Designing a nanobody against a bacterial ABM domain

The binder covers a surface of helices, loops and a stretch of strand on a bacterial ABM domain-containing protein. The patch is rich in methionine and proline, with charged side chains and exposed backbone among them.

Target sequence: MNMTTLLYAEIRLKADMKDEFLDLVNSPEGFPITKSKPGFISAETAISTDESGQNTFHLWEKWEKMEDFENYMQDPNRNPECEFMQKWGSTMDGPPKMIFPELLDL

Starting binder, a 122-residue nanobody: QVQLVESGGGVVQAGGSLRLSCAASGSNFRIITMAWYRQAPGNVRRLVAAILIINGFANYEDSVRGRFTISRDNAENTVSLQMNSLKPEDTAIYYCNVYVYNEDTPAALDSWGQGTQVTVSS

Folding the sequences together gives this model.
Amino acid sequence: MNMTTLLYAEIRLKADMKDEFLDLVNSPEGFPITKSKPGFISAETAISTDESGQNTFHLWEKWEKMEDFENYMQDPNRNPECEFMQKWGSTMDGPPKMIFPELLDL
Amino acid sequence: QVQLVESGGGVVQAGGSLRLSCAASGSNFRIITMAWYRQAPGNVRRLVAAILIINGFANYEDSVRGRFTISRDNAENTVSLQMNSLKPEDTAIYYCNVYVYNEDTPAALDSWGQGTQVTVSS
Repeated sequence: MNMTTLLYAEIRLKADMKDEFLDLVNSPEGFPITKSKPGFISAETAISTDESGQNTFHLWEKWEKMEDFENYMQDPNRNPECEFMQKWGSTMDGPPKMIFPELLDL
Repeated sequence: QVQLVESGGGVVQAGGSLRLSCAASGSNFRIITMAWYRQAPGNVRRLVAAILIINGFANYEDSVRGRFTISRDNAENTVSLQMNSLKPEDTAIYYCNVYVYNEDTPAALDSWGQGTQVTVSS
């Protein structure tokens, strides 16, 4: 039985870093790489802003299976030492939250 | 279920260093994220650092960035927190947390260590 893998990620952003964060996501090393990977199905993205003005990026991704997501995370552009990942990480306010909830058919 | 063993806490002078360790054991799970939280006296538990196990991507709460380093050893299912340039403000109980995934039972599990005390004296 193959089960679709659902990922949720929540990334708090540093003050004044929303535009830089989104530019990196839209760059050739960002979402274009994600969308090109075998097994990628879809993504939904959103920004929320709290009372203090802090922005949080929300991401829901669907993958055909967990192995496909794991293979994607091994791309050289997702190596923690690469320039893209260091720049992208510098826009974040603290560690991101990443979970794999059960996908429901309701 | 996942069992966590934390070690490495203690008392250290300001400016000193400590290395915390958290080893995860158990069966039939994939570790997704390992993290360190801390709880200072009279405060809530706060996230300090986290690492994504699959690729080693780590990020930190700003107050510890540049002083603390989280690292992984996937062969032993362990993570460490190297804490340098310690300040009295770093005094807290430090907790290891893991988030796990099992494809056979897709409900996720949070597991917590019992905590290890870190005390930084001036």

All structures here, and all judgements of whether a mutation helps, harms or preserves binding, are computed rather than measured. Numbering runs sequentially along each chain, not by an antibody scheme. Mutations are always in the binder, and each trial is built on and compared with the running best.

Trial 1. Q: What is the verdict on Leu52His with Pro106Val? A: Strongly detrimental, by prediction. In the starting binder, Leu52 in CDR2 rests against target Met98, and Pro106 in CDR3 against target Glu102. The variant cannot be placed reliably on the target, so its contacts are unknown. Polar histidine may suit the methionine poorly, but either mutation could be responsible. Neither is kept.

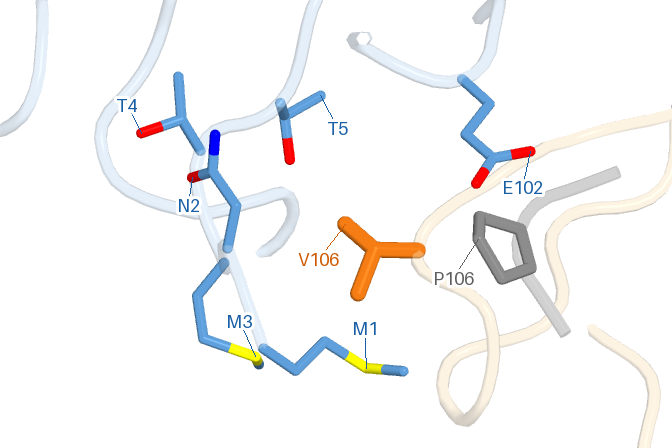
Pro106Val near target Met3, Thr4 and Glu102, with the old side chain gray, the new one orange and target residues blue. Throughout, dashed lines are the polar contacts of just the one model drawn; only those that persist from model to model count as bonds in the text.

Trial 2. Q: Is Ile32Asn with Tyr99Phe favourable or unfavourable for binding? A: Unfavourable in the model. Binder Ile32 in CDR1 lies against target Phe100, whereas asparagine only grazes it and target Met66. Binder residue 99 still meets target Ile99, but loses its packing and backbone hydrogen bond with target Phe100. Removing a nonpolar side chain and a hydroxyl together probably loosens the hold on this spot. The pair is dropped.

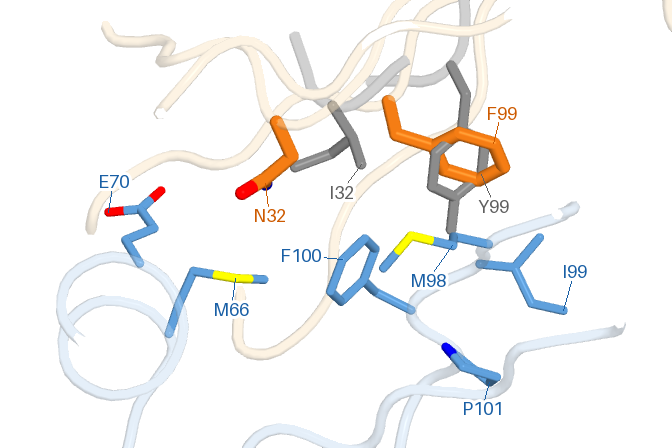
Ile32Asn and Tyr99Phe beside target Met66, Ile99 and Phe100.

Trial 3. Q: Is the Tyr101Asp variant expected to bind the target worse? A: Yes, worse. The binder's CDR3 tyrosine spans target Met66 and Phe100, while aspartate reaches only the methionine. A short, charged side chain is plausibly a poor substitute for a broad ring between nonpolar neighbours. The starting design remains the running best.

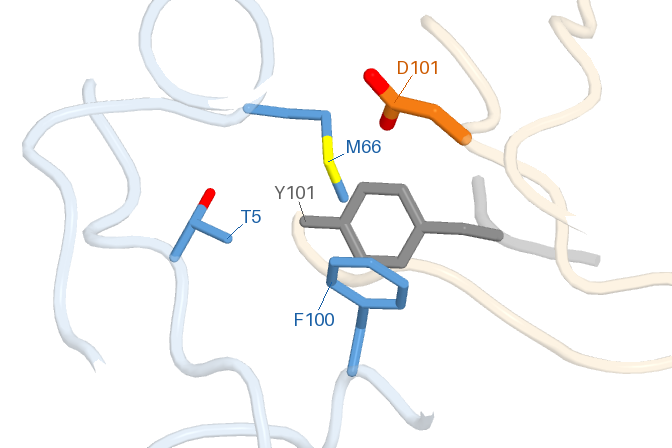
Tyr101Asp with target Thr5, Met66 and Phe100.

Trial 4. Q: Suppose someone swaps in Ile32Val and Asn55Met. Would that be an upgrade for binding? A: No, a large predicted downgrade. Binder residue 32 still touches target Phe100. In CDR2, binder residue 55 trades a hydrogen bond to the backbone of target Arg78 for contact with target Met73 and Met98, and the whole nanobody shifts. The new nonpolar contacts may not make up for a bond that positions the loop, though the valine could contribute too. Both mutations are discarded.

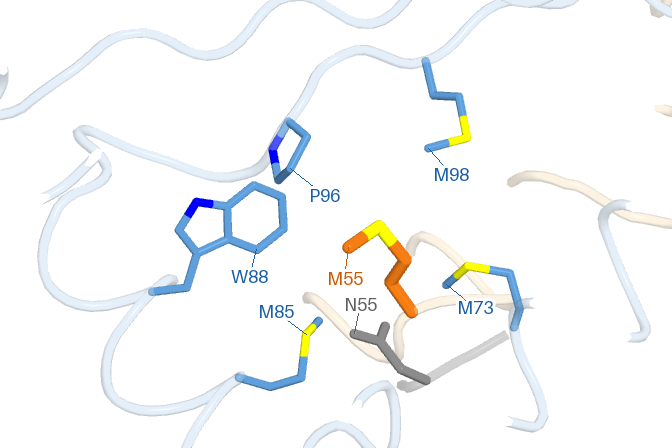
Asn55Met near target Met73, Met85 and Met98, with the old binder laid onto the new pose.

Trial 5. Q: Is the Asn55Pro variant worth pursuing for binding? A: No, it is predicted to bind far worse. No dependable bound arrangement emerges, so the explanation rests on chemistry. Proline cannot donate the hydrogen bond that asparagine gives to target Arg78, and its ring may also distort the loop. The binder keeps Asn55.

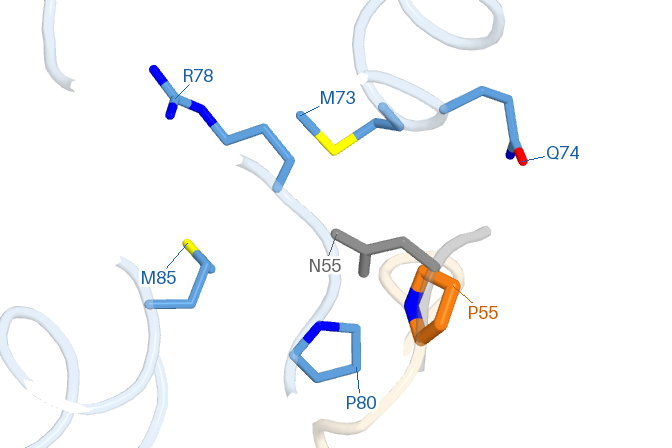
Asn55Pro beside target Met73, Arg78 and Pro80.

Trial 6. Q: What is the verdict on Ile31Leu? A: Beneficial, by prediction. Neither side chain at this CDR1 position makes lasting contact with the target. Elsewhere, binder Ile32 gains target Met66 and binder Leu52 gains target Met73, while other contacts disappear, including a backbone hydrogen bond from binder Ile54 to target Gln74. The loops may settle differently, but the contacts offer no clear explanation. This variant becomes the running best.

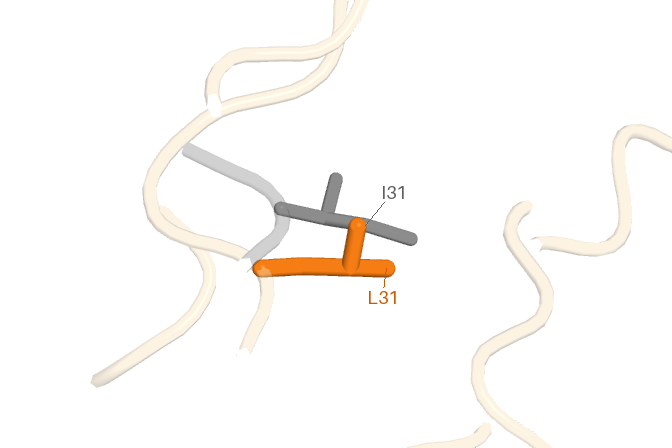
Ile31Leu, with no target residue close enough to be drawn.

Trial 7. Q: Is Ile32Val with Tyr101Leu favourable or unfavourable for binding? A: Unfavourable, as computed. Binder Ile32 reaches target Met66 and Phe100, but valine retains only the phenylalanine. Leucine at binder position 101 meets target Met66, as tyrosine does, while binder Tyr99 slips off target Phe100. Both replacements are smaller, suggesting that nonpolar character is not enough without the bulk to fill this region. Neither is carried forward.

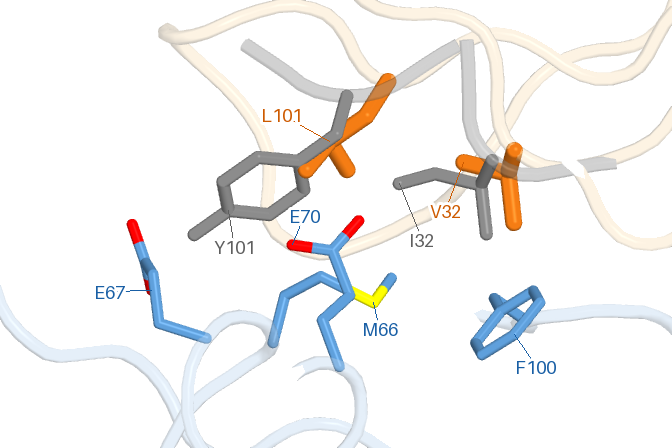
Ile32Val and Tyr101Leu near target Met66, Glu70 and Phe100.

Trial 8. Q: Is the variant with Ile54Val and Pro106Glu expected to bind worse? A: No, better. Valine at binder position 54 in CDR2 preserves isoleucine's contacts with target Glu70 and Gln74. Binder Pro106 only brushes target Met3, Thr4 and Glu102 in the running best, whereas glutamate settles against that methionine. Its longer, flexible side chain may help, but neither mutation can be credited alone. Both enter the running best.

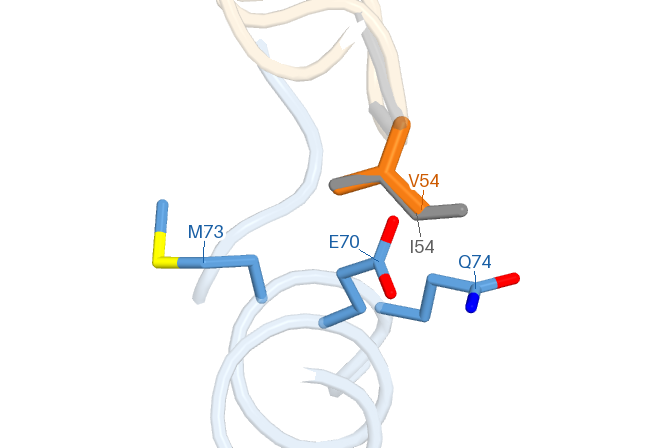
Ile54Val beside target Glu70, Met73 and Gln74.

Trial 9. Q: Suppose someone swaps in Gly56Asp and Phe57Ile. Would that be an upgrade? A: No, a steep downgrade in predicted binding. In the binder's CDR2, Gly56 skims target Pro80, and Phe57 leans on target Pro80 and Met85. The variant has no trustworthy placement. Losing glycine's flexibility along with the aromatic ring may spoil the loop's fit. The running best stands.

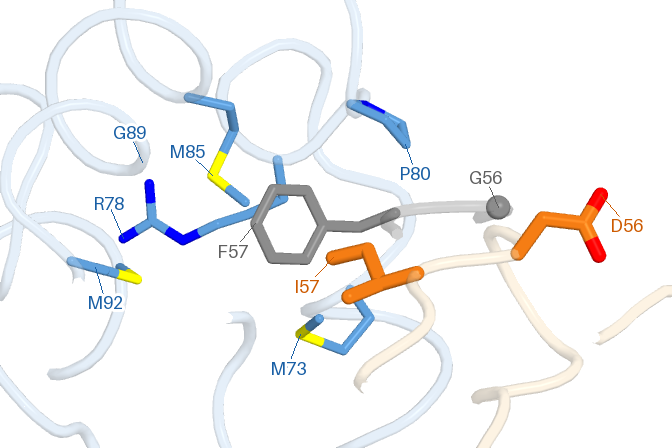
Gly56Asp and Phe57Ile near target Arg78, Pro80 and Met85.

Trial 10. Q: Is the Tyr101Glu variant worth pursuing for binding? A: No, it binds worse in the model. Glutamate maintains the contact with target Met66, while binder Asn59 loses its hydrogen bond to the backbone of target Gly89. As with aspartate, a charge seems unwelcome beside the methionine, even on a longer side chain. Tyrosine stays.

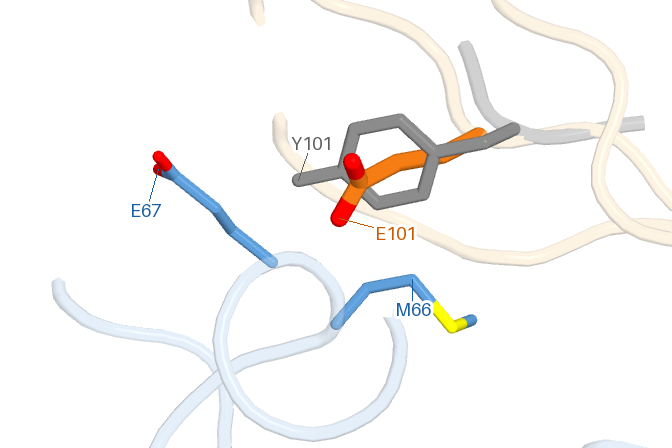
Tyr101Glu with target Met66 and Glu67.

Trial 11. Q: What is the verdict on Tyr101Arg? A: Strongly detrimental to predicted binding. Arginine also lies against target Met66, so the contacts do not explain the drop. With charges of either sign faring poorly, a reasonable inference is that this position prefers an uncharged ring. The mutation is dropped.

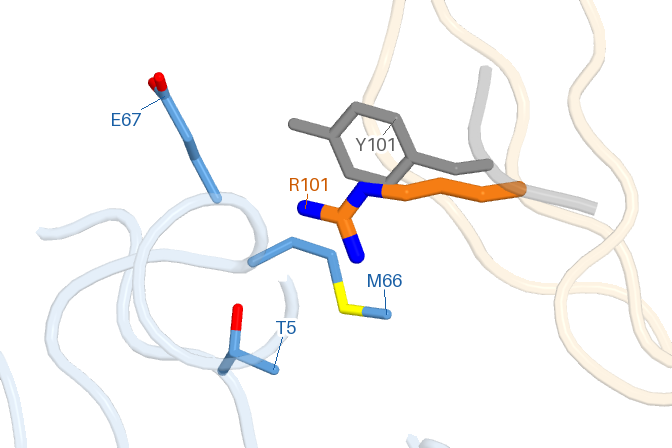
Tyr101Arg with target Thr5, Met66 and Glu67.

Trial 12. Q: Is Phe57Ile alone favourable or unfavourable for binding? A: Unfavourable, by prediction. Isoleucine touches target Pro80 and Met85 just as phenylalanine does, but probably covers them less fully, and binder Asn59 loses its bond to target Gly89. The setback is smaller than in trial 9, suggesting that Gly56Asp adds harm in that pairing. The running best is unchanged.

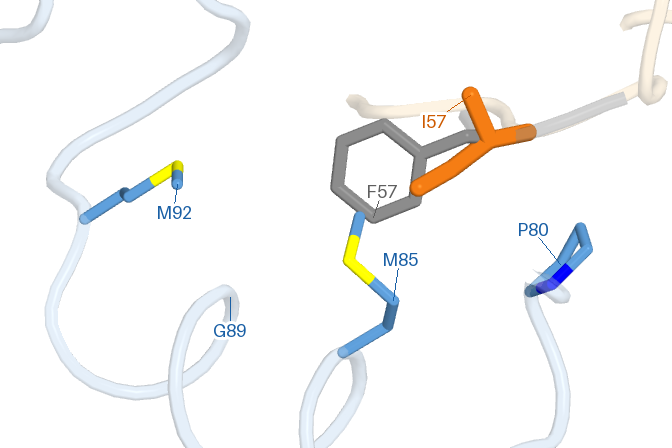
Phe57Ile among target Pro80, Met85, Gly89 and Met92.

Trial 13. Q: Is the Asn55Arg variant expected to bind the target worse? A: Yes, far worse. In the running best, binder Asn55 hydrogen-bonds to the backbone of target Met73 and Arg78 and nestles against target Met73 and Pro80. Arginine instead lies along target Gln74 and Asn79 and bonds to the backbone of target Asp75. It appears too long for the niche that the compact amide fills, and it is not kept.

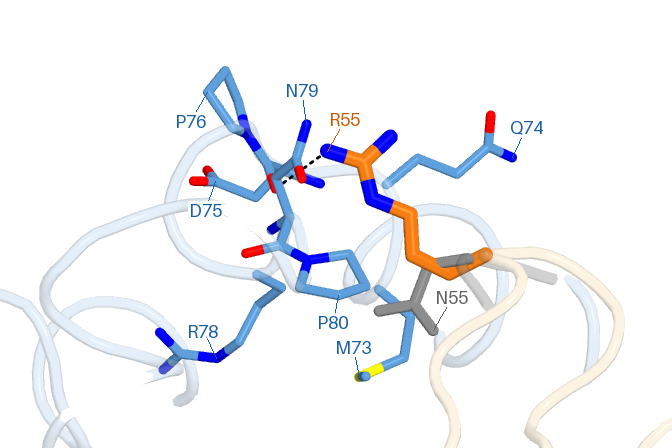
Asn55Arg near target Met73, Gln74, Asp75, Arg78 and Asn79.

Trial 14. Q: Suppose someone swaps in Leu52Ile and Phe57Trp. Would that be an upgrade for binding? A: Yes, a predicted upgrade. Binder residue 52 keeps target Met73 and exchanges target Phe69 for Met98. Tryptophan retains target Pro80 and Met85 and extends to Met92 and Pro96. The larger ring plausibly suits this broad nonpolar surface, although its effect cannot be separated from the isoleucine's. Both mutations join the running best.

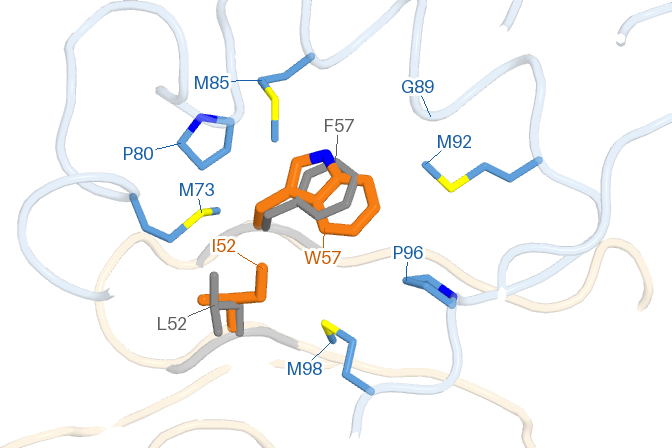
Leu52Ile and Phe57Trp among target Met73, Pro80, Met85, Met92, Pro96 and Met98.

Trial 15. Q: Is the variant with Asn55Ser and Asn59Tyr worth pursuing? A: No, its computed binding is far worse. Serine still touches target Met73 but loses the backbone bonds to target Met73 and Arg78. Tyrosine, also in CDR2, lies over target Gly94 and Pro95 without asparagine's bond to target Gly89. The nanobody shifts, possibly because those bonds hold it in register. Neither mutation is retained.

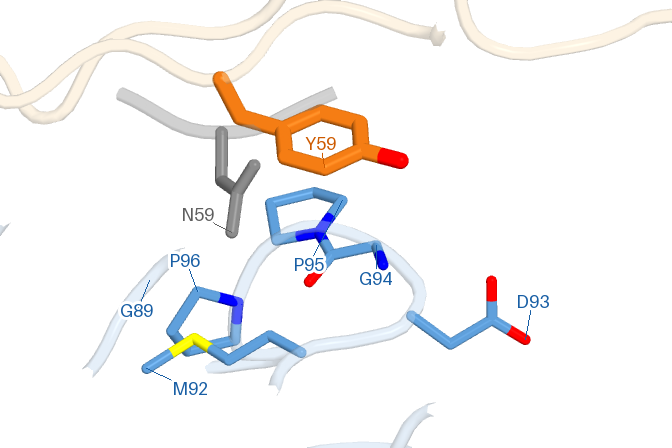
Asn59Tyr beside target Gly89, Gly94 and Pro95.

Trial 16. Q: What is the verdict on Thr33Ile? A: About neutral, by prediction. Threonine and isoleucine at this CDR1 position both sit against target Met98 and Phe100. Their similar branching may be what matters, since the more nonpolar side chain finds no new partner. The running best keeps threonine.

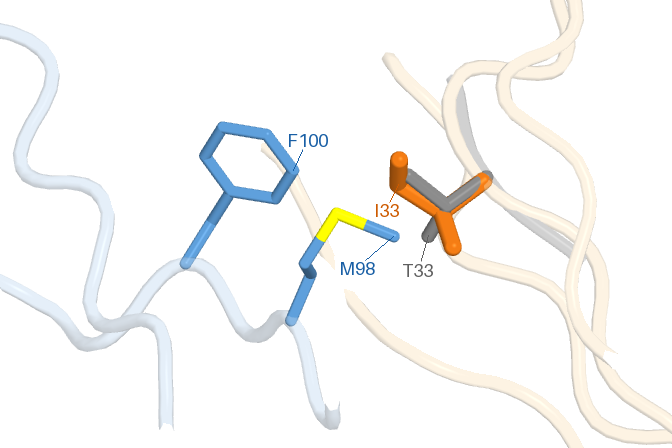
Thr33Ile with target Met98 and Phe100.

The overall best design comes from trial 14 and carries Ile31Leu, Leu52Ile, Ile54Val, Phe57Trp and Pro106Glu. It is predicted to bind far better than the start, and its interface is modelled with confidence.

Final sequence: QVQLVESGGGVVQAGGSLRLSCAASGSNFRLITMAWYRQAPGNVRRLVAAIIIVNGWANYEDSVRGRFTISRDNAENTVSLQMNSLKPEDTAIYYCNVYVYNEDTEAALDSWGQGTQVTVSS

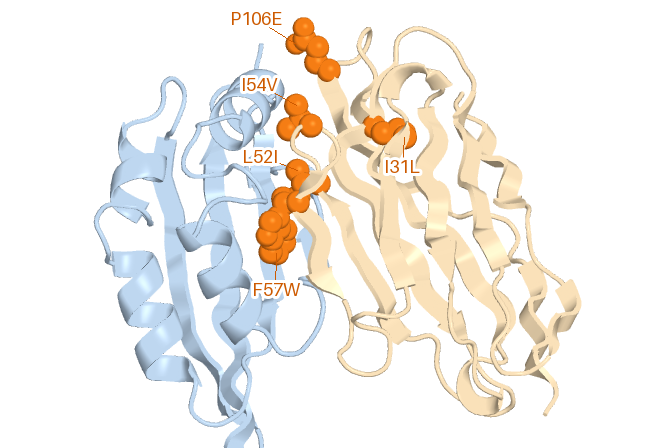
The whole final complex, with the target pale blue, the binder pale orange and side chains that differ from the start as orange spheres.

What does this target want from a binder? The predictions favour a CDR2 that combines backbone hydrogen bonds with broad nonpolar cover. Binder Asn55 supplies a compact amide for target Met73 and Arg78, and every variant replacing it fares far worse. Binder Asn59 makes a similar bond to target Gly89. Binder position 57 suits a large aromatic ring over the target's methionines and prolines, with Trp57 alongside Ile52 the best combination tried.

Around target Met66 and Phe100, the predictions favour keeping the binder's bulky, uncharged Ile32, Tyr99 and Tyr101, while binder position 33 accepts threonine or isoleucine. They also favour binder Leu31, apparently indirectly, and Val54 with Glu106 as a pair. They argue against a charge at binder position 101, smaller side chains at 32 and 101 together, losing the ring at 57, and giving up the hydrogen bonds of Asn55 for other contacts.